# Design review: an antibody Fv against a Hyphomicrobiales XRE family transcriptional regulator

Target, the XRE family transcriptional regulator: MLTTGNQLRAARGLVAMAQEALAAAAGVHVNTIRKMEAHAAGVITSPAHIVLKVQLALEAAGVEFLNHGRPGVRLQGGQSRHEGGESHDQA

Starting Fv, numbered sequentially along each chain: VH: EVQLVQSGAEVKKPGSSVKVSCKASGYTFRDYTISWVRQAPGQGLEWMGEIFIFIGAAYYAQKFQGRVTITADESTSTAYMELSSLRSEDTAVYYCARLRTLLGALAYWGQGTLVTVSS VL: NFMLTQPHSVSESPGKTVTISCTRSSGKIYFGLYQWYQQRPGSAPTTVIYRGSERPSGVPDRFSGSIDSSSNSASLTISGLKTEDEADYYCQSFDIPAVIRVFGGGTKLTVL

Here is the predicted structure of the unmutated complex.
């Protein structure tokens, strides 16, 4: 789950996505992304439906949000993302 | 093991309402969403709506806006779909489904609930 | 909003390869939002591809997913067709600003 400004910035970095592009994909204003990221290590205070749209756009771009007691982000599928399908190194 | 168990088949008259339940087990209910998808006889899958339990918000397909209400009860790990003003074309199998990942595929499907609308 | 268009039916012989298309009517295709479901008669659907190309445990590697940005389409490819692959197949994606899921109309696969 997306919870902190730094988590958002890290997620954008993983998929090389500008704030403007993320805003367009999420259907929000770019200032909304800027305000969310400005929280840095702190918790994002934007309305829950706005945070949801931003998270969905990042997941669409290939980000996975980690939330089981330790907030984090990673690329979905790892090796298979590079090949666009089933990865030979899953074994 | 993730399981979604739905309430039993229902026969309804036009103009009435139906409320289908979906009891979830085998995971932390709040952390995931529940979608509702229906299938009329001989037809394709039709998404009705989805509840994002962790934010307490439901979203609906435009076709059903105003007639469908999707809710969840965290204390019983149960989602509900209520469809009002029933018509004969609402006769369908109604499925609840959970995502495999937070916002990914509908991977875990309930067994389906047949709702028949007839006079 | 957008629509997903699938062929109504496809058929092919055992051992051959079939590709089922899923064309998005408008907007950018995001590979990771494409899912594919298999439904046999009288059963609930099951997922065969998620996040564009990933297979759940138990789905054979002869099932694969891809996209073609130039045609704005996702595709499900089934190689080495078996008679048990005869089913209805649905693609599904997501409209992010609207927070809705969109299913294709479904494709009946016949294995002759």
């Amino acid at each position: 789950m997306l919870t902190t400004g730094n988590q958002l910035r890290a997620a954008r970095g993983l998929v090389a996505m500008a704030q403007e592009a993320l805003a367009a994909a999420a259907g929000v204003h770019v200032n909304t992304i800027r305000k969310m990221e400005a929280h840095a290590a702190g918790v994002i205070t934007s309305p829950a439906h706005i945070v949801l749209k931003v998270q969905l756009a990042l997941e669409a771009a290939g980000v996975e949000f980690l939330n089981h007691g330790r907030p984090g982000v990673r690329l979905q599928g790892g090796q298979s993302r590079h090949e666009g399908g089933e990865s030979h190194d899953q074994a | 093991e993730v399981q979604l168990v739905q309430s039993g088949a229902e026969v309804k008259k036009p103009g009435s309402s139906v409320k289908v339940s979906c009891k979830a087990s085998g995971y932390t209910f709040r952390d995931y969403t529940i979608s509702w998808v229906r299938q009329a006889p001989g037809q394709g899958l039709e998404w009705m709506g989805e509840i994002f339990i962790f934010i307490g918000a439901a979203y609906y397909a435009q076709k059903f806006q105003g007639r469908v209400t999707i809710t969840a009860d965290e204390s019983t790990s149960t989602a509900y779909m209520e469809l009002s003003s029933l018509r004969s074309e609402d006769t369908a199998v109604y499925y609840c489904a959970r995502l495999r990942t937070l916002l990914g595929a509908l991977a875990y499907w309930g067994q389906g609930t047949l709702v028949t609308v007839s006079s | 909003n957008f629509m997903l268009t699938q062929p109504h039916s496809v058929s092919e012989s055992p051992g051959k390869t079939v590709t089922i298309s899923c064309t998005r009517s408008s907007g950018k295709i995001y590979f990771g939002l494409y899912q594919w479901y298999q439904q046999r008669p009288g059963s609930a659907p099951t997922t065969v591809i998620y996040r564009g190309s990933e297979r759940p445990s138990g789905v054979p590697d002869r099932f694969s997913g891809s996209i073609d940005s130039s045609s704005n389409s996702a595709s499900l490819t089934i190689s080495g067709l078996k008679t048990e692959d005869e089913a209805d197949y649905y693609c599904q994606s997501f409209d992010i600003p609207a927070v809705i899921r969109v299913f294709g109309g479904g494709t009946k696969l016949t294995v002759l």

All structures and binding outcomes here are computed predictions, not measurements.

## Light CDR3 and neighboring loops

Variant 1 combines heavy L102N, light S53N and light I96S. Light Ile96 rests on target Leu56 and Ala57, heavy Leu102 grazes the target, and light Ser53 makes no lasting contact. With these mutations, the binder is predicted to hold the target far less firmly than the starting design. No reliable pose emerges. Losing nonpolar side chains is a plausible cause, but no single mutation can be blamed.

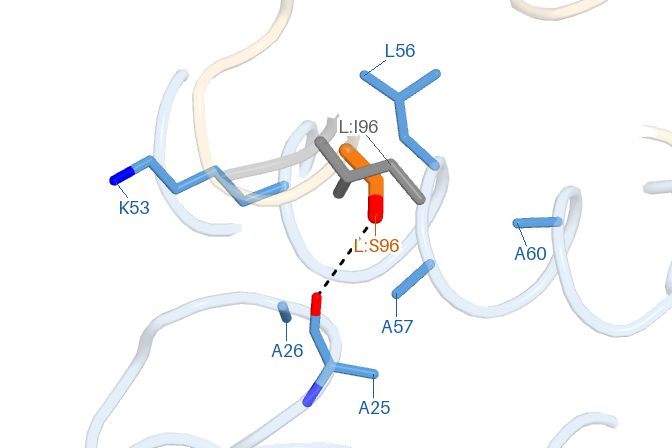
Light I96S, with the old side chain gray, the new one orange, and target residues including Leu56 and Ala57 blue. Here and below, any dashes link polar atoms that lie close in one sampled model; the text goes by what most predictions agree on, which may be fewer bonds.

Variant 2 makes light I96L alone, changing the same contact with target Leu56 and Ala57. This form is predicted to perform on a par with the starting design, which stays. Leucine keeps both contacts and adds target Ala60, while the pose shifts and heavy Leu103 leaves target Leu56 and Glu59. A similarly sized hydrophobic residue apparently serves as well.

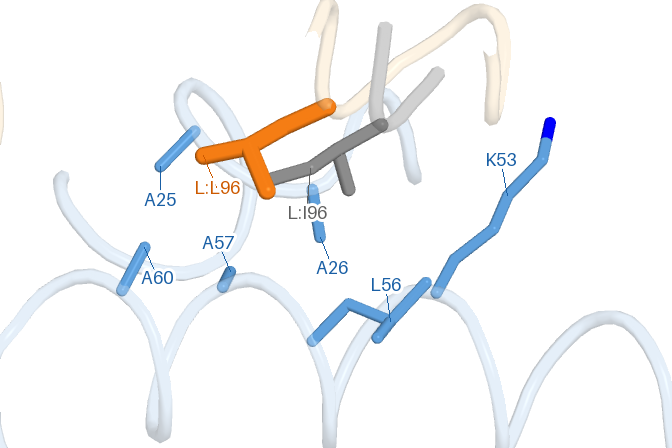
Light I96L beside target Leu56, Ala57 and Ala60.

## Heavy CDR2 and CDR3

Variant 3 introduces heavy I55F, A57L and L103A. Heavy Ile55 touches target Ala48 and Leu52, heavy Ala57 has no stable partner, and heavy Leu103 lies against target Gln55, Leu56 and Glu59. The set far outperforms the starting design in prediction and becomes the best design so far.

In a shifted pose, heavy Phe55 covers target Met1, Ala48, Val51 and Leu52, and heavy Leu57 reaches target Ala48, His49 and Leu52. Heavy Ala103 makes only slight contact, while heavy Leu102 gains a backbone hydrogen bond to target Glu59. The larger CDR2 residues may bury more nonpolar surface, and the alanine may let CDR3 settle differently, but their contributions cannot be separated.

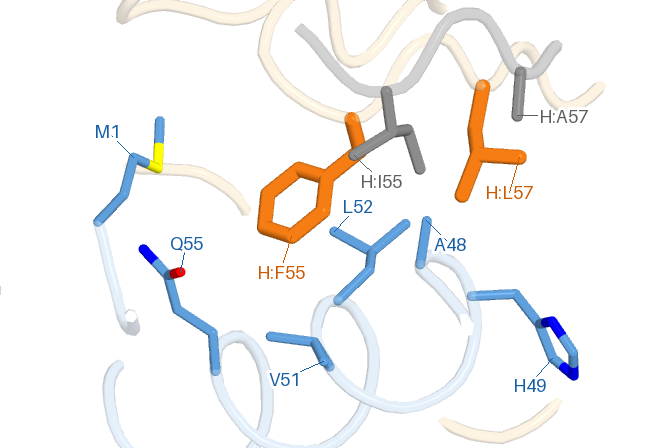
Heavy I55F and A57L with target Met1, Ala48, His49, Val51 and Leu52.

## Light CDR2 and the two CDR3 loops

Variant 4 pairs light S57A with light F94L. The serine brushes target Asp89, and the phenylalanine sits on target Leu56. Predicted binding holds steady, and the pair is not kept. Light Ala57 has no lasting contact, and light Leu94 only skims target Leu56. The pose moves, and a new hydrogen bond from heavy Thr101 to target Glu59 may offset the reduced packing.

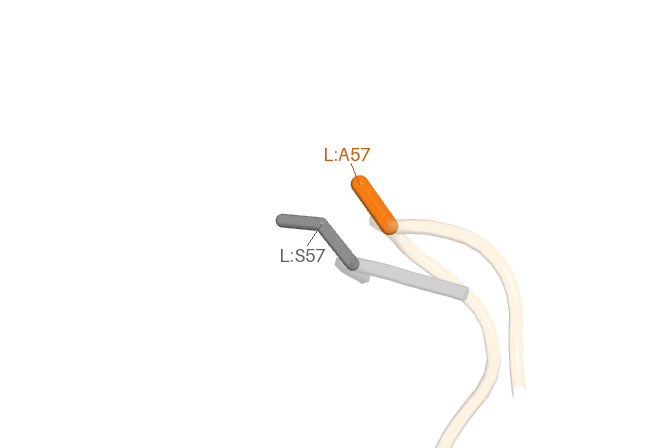
Light S57A, with no target residue near enough to draw.

Variant 5 joins heavy L99P to light F94L. Heavy Leu99 has no consistent target contact, while light Phe94 rests on target Leu56. The binder is predicted to hold the target more firmly than the best design so far, and both mutations carry forward. The pose shifts, but neither new residue steadily touches the target here, so contacts do not explain the gain. Proline may favor a useful CDR3 shape, though it is not tested alone.

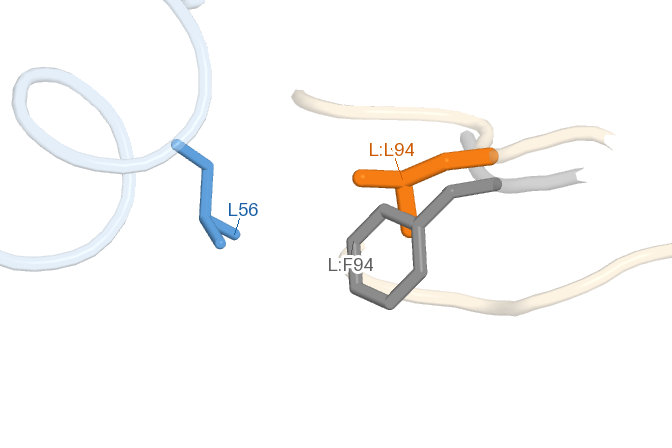
Light F94L near target Leu56.

Variant 6 makes light P97D. The proline lies against target Gly27 and forms a backbone hydrogen bond with target Lys53. This form is predicted to perform worse than the best design so far and is dropped. Aspartate trades those contacts for a salt bridge to the same lysine. The charge pair probably does not repay the loss of proline's packing and rigidity.

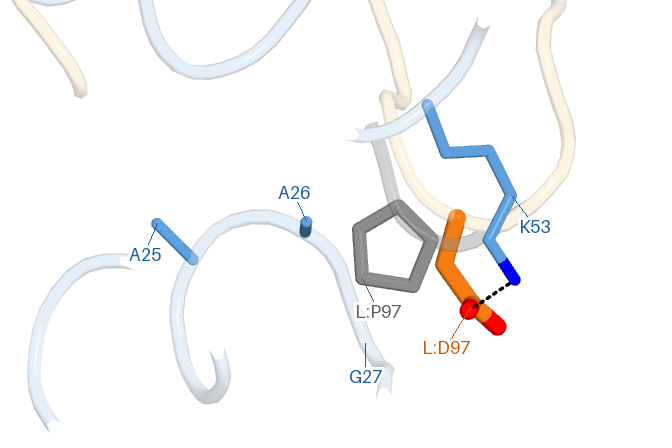
Light P97D with target Gly27 and Lys53.

## Heavy CDR2 at target Ala48 and Leu52

Variant 7 makes heavy F55V, replacing the ring that spans target Met1, Ala48, Val51 and Leu52. In prediction it falls far short of the best design so far and is discarded. Valine retains only target Ala48 and appears too short to cover the patch, despite being hydrophobic.

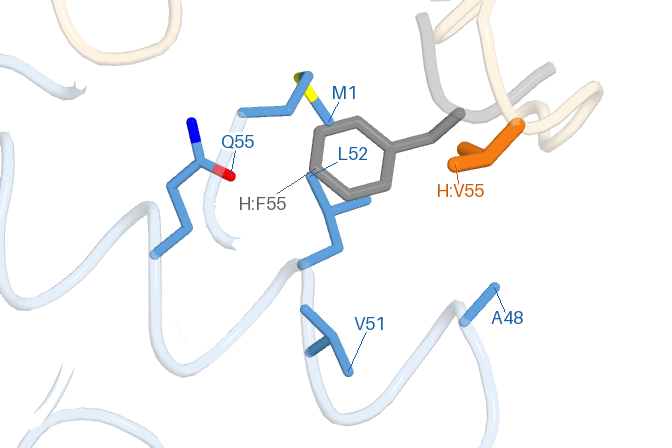
Heavy F55V facing target Met1, Ala48, Val51 and Leu52.

Variant 8 replaces the same ring through heavy F55K. Predicted binding weakens sharply, so phenylalanine stays. The pose shifts and lysine touches only target Met1, with new contacts elsewhere failing to compensate. A flexible, charged chain seems poorly suited to this nonpolar surface.

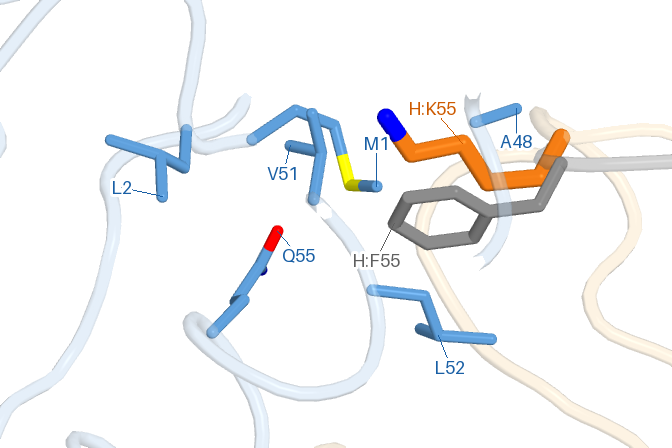
Heavy F55K facing target Met1, Ala48, Val51 and Leu52.

## The CDR1 loops and heavy position 54

Variant 9 makes heavy T33S, at a threonine with no stable target contact. The binder is predicted to grip the target more firmly, and this becomes the best design so far. Serine makes no stable contact either, and heavy Leu102 loses its packing against target Glu59. The contacts leave this gain unexplained.

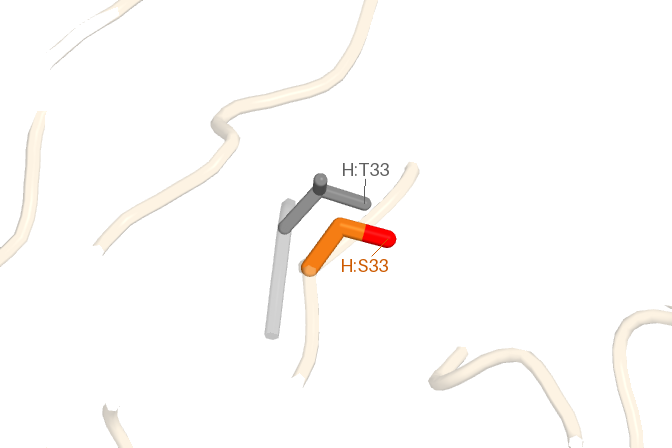
Heavy T33S, with no target residue within drawing range.

Variant 10 makes light G32Y, where glycine just reaches target Ala60. Its predicted performance is on a par with the best design so far, and glycine stays. Tyrosine finds no lasting partner, so its bulk probably adds little. Elsewhere, light Pro97 gains target Ala26, while light Arg51 loses target Gln76 and light Leu94 loses a contact with target Leu56.

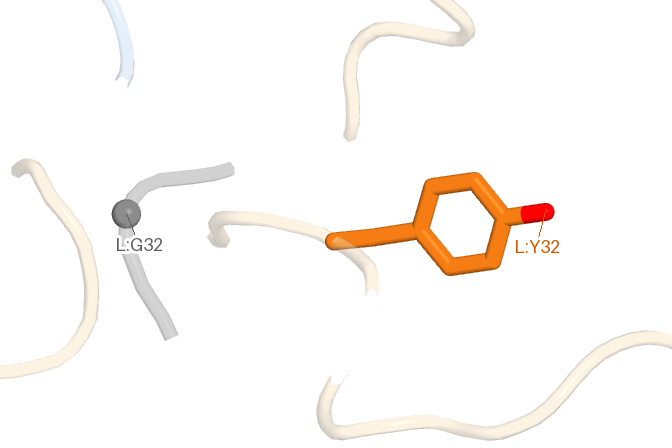
Light G32Y, with the old binder overlaid on the new pose and no target residue close enough to draw.

Variant 11 combines heavy F54Y and light K28S. The phenylalanine leans on target Met1, and the lysine has no regular contact. The pair matches the best design so far in prediction and is not adopted. Tyrosine keeps target Met1 and serine stays uninvolved, which likely explains the similarity, although light Arg51 loses its hydrogen bond to target Gln76.

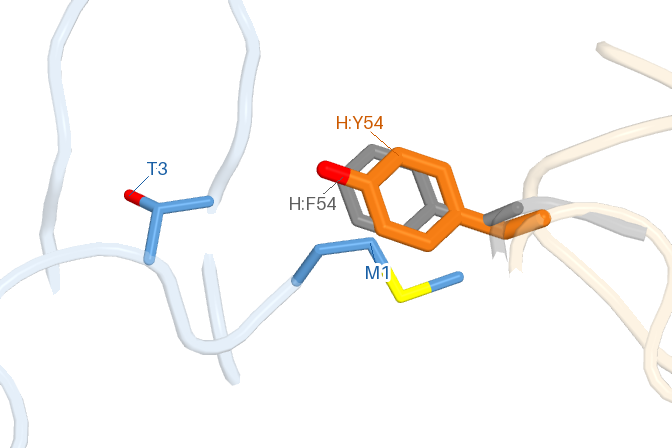
Heavy F54Y beside target Met1 and Thr3.

## Heavy CDR3 and the target loop around Gln76

Variant 12 makes heavy R100K and T101Y. The arginine has no steady partner, and the threonine grazes target Glu59 and Gln76. Predicted binding is essentially unchanged, and neither mutation is kept. Heavy Lys100 contacts target Gln79 and hydrogen bonds to the backbone of target Gly78. Heavy Tyr101 contacts target Glu64 and Gln76 and bonds to the backbone of target Gly77. The cost of ordering this glycine-containing loop may cancel the benefit.

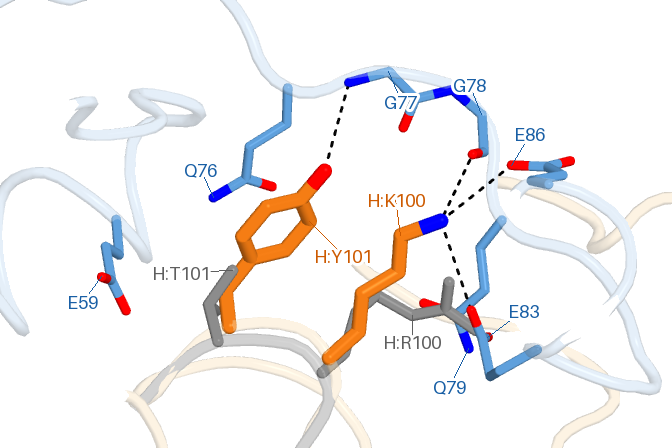
Heavy R100K and T101Y with target Glu59, Gln76, Gly77, Gly78 and Gln79.

## Light CDR3 and heavy CDR1

Variant 13 combines heavy D31S with light I96G and V99W. Heavy Asp31 brushes target Met1, Asn67 and His68. Light Ile96 nestles among target Ala26, Lys53, Leu56 and Ala57, and light Val99 meets target Lys53 and Leu56. The binder is predicted to hold the target far less firmly, and the set is dropped.

In the altered pose, glycine has no lasting contact, tryptophan keeps only target Leu56, and serine remains peripheral. Losing light Ile96 is a likely contributor, echoing variant 1, but the bulky tryptophan could also be responsible.

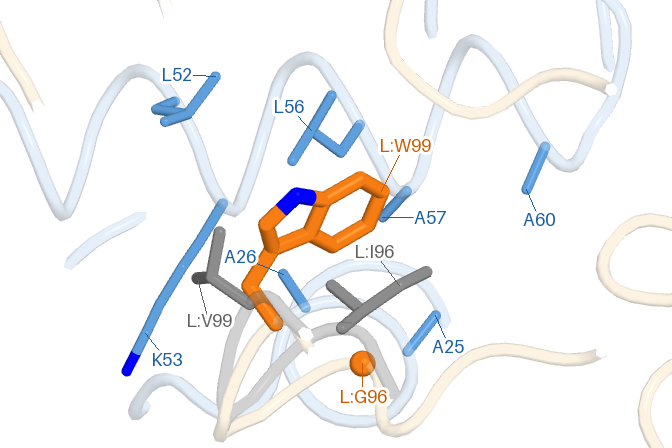
Light I96G and V99W with target Ala26, Lys53, Leu56 and Ala57.

## The rim of the interface

Variant 14 makes heavy F54Y alone, at the ring touching target Met1. This form is predicted to perform about as well as the best design so far, which stands. The contact persists, suggesting that the ring does the work and the hydroxyl is merely tolerated.

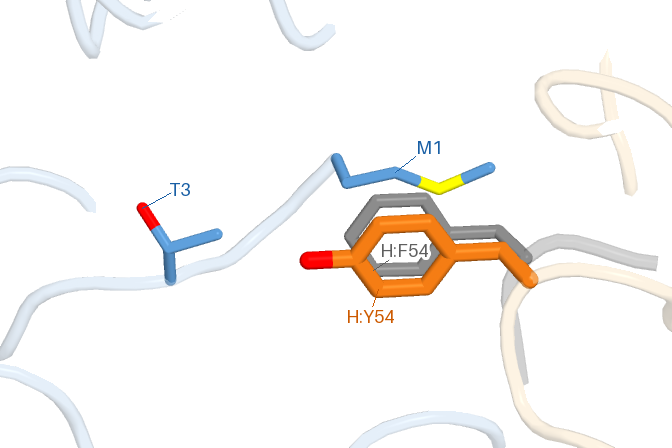
Heavy F54Y with target Met1 and Thr3.

Variant 15 makes heavy D31N, where aspartate lightly touches target Met1, Asn67 and His68. It matches the best design so far in prediction and is not retained. Asparagine still grazes the first two, so the negative charge seems unimportant.

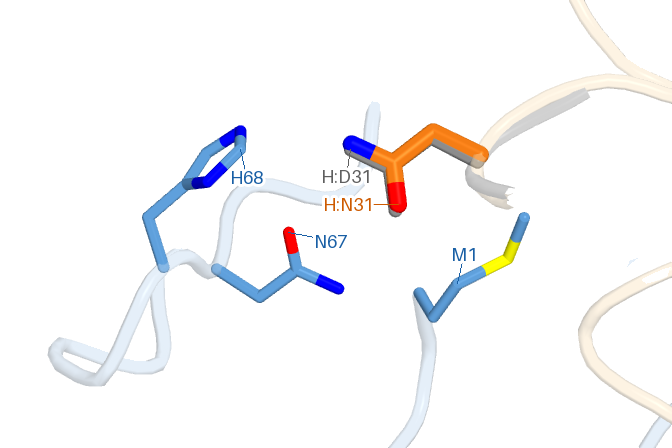
Heavy D31N near target Met1, Asn67 and His68.

Variant 16 combines heavy R30V, heavy R100K and light L33M. Heavy Arg30 skims target Met1, heavy Arg100 lacks a stable contact, and light Leu33 rests on target Ala60. Predicted binding holds steady, and the set is not kept. The pose shifts, with valine brushing target Met1 and His68, methionine just reaching target Ala60, and lysine unengaged. These positions appear tolerant, though opposing effects could be hidden.

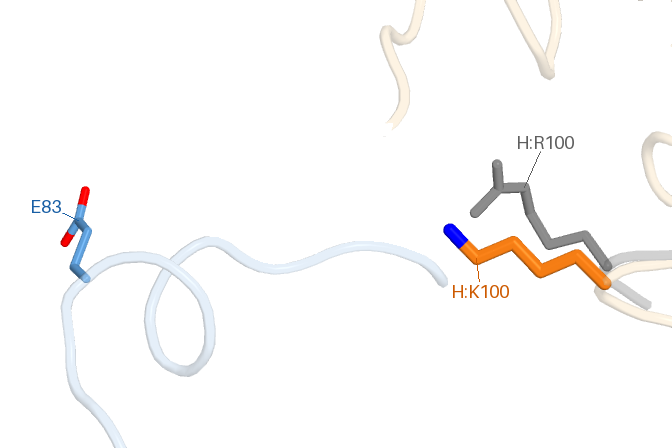
Heavy R100K with target Glu83.

## The whole interface

The best design overall is variant 9, predicted to bind far better than the start. It carries heavy T33S, I55F, A57L, L99P and L103A, plus light F94L.

Its sequence: VH: EVQLVQSGAEVKKPGSSVKVSCKASGYTFRDYSISWVRQAPGQGLEWMGEIFIFFGLAYYAQKFQGRVTITADESTSTAYMELSSLRSEDTAVYYCARPRTLAGALAYWGQGTLVTVSS VL: NFMLTQPHSVSESPGKTVTISCTRSSGKIYFGLYQWYQQRPGSAPTTVIYRGSERPSGVPDRFSGSIDSSSNSASLTISGLKTEDEADYYCQSLDIPAVIRVFGGGTKLTVL

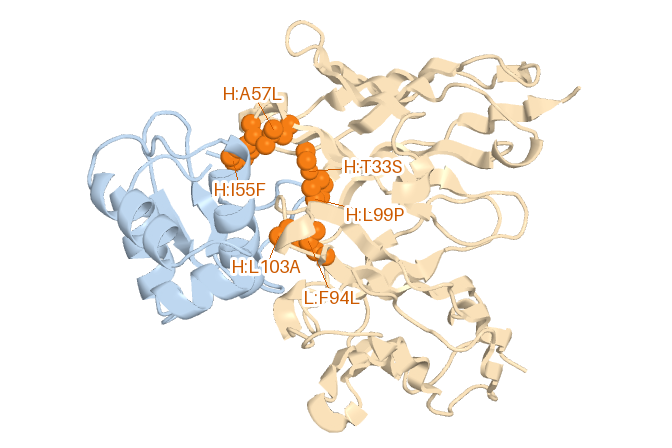
The final complex, with the target pale blue, the binder pale orange, and side chains that differ from the start as orange spheres.

The predictions favor hydrophobic coverage of the target's helical surface from Ala48 to Ala60, together with its Met1. The clearest preference is phenylalanine at heavy 55, flanked by aromatics at heavy 52, 54 and 59 and leucine at heavy 57. On the light chain, they favor isoleucine or leucine at 96 and proline at 97, with Val99 and Leu94 adding contacts to target Leu56. The backbones of heavy Leu102 and Ala103 hydrogen bond to target Glu59, and light Arg51 engages target Gln76 and Gly77. Heavy Ser33 is also favored, as is heavy Pro99 paired with light Leu94, for reasons the contacts do not reveal.

The predictions argue against a short or charged residue at heavy 55, aspartate at light 97, and combinations that strip the hydrophobic side chain from light 96. The tested changes at the rim, and extra contacts with the target loop from Gln76 to Gln79, bring no expected gain.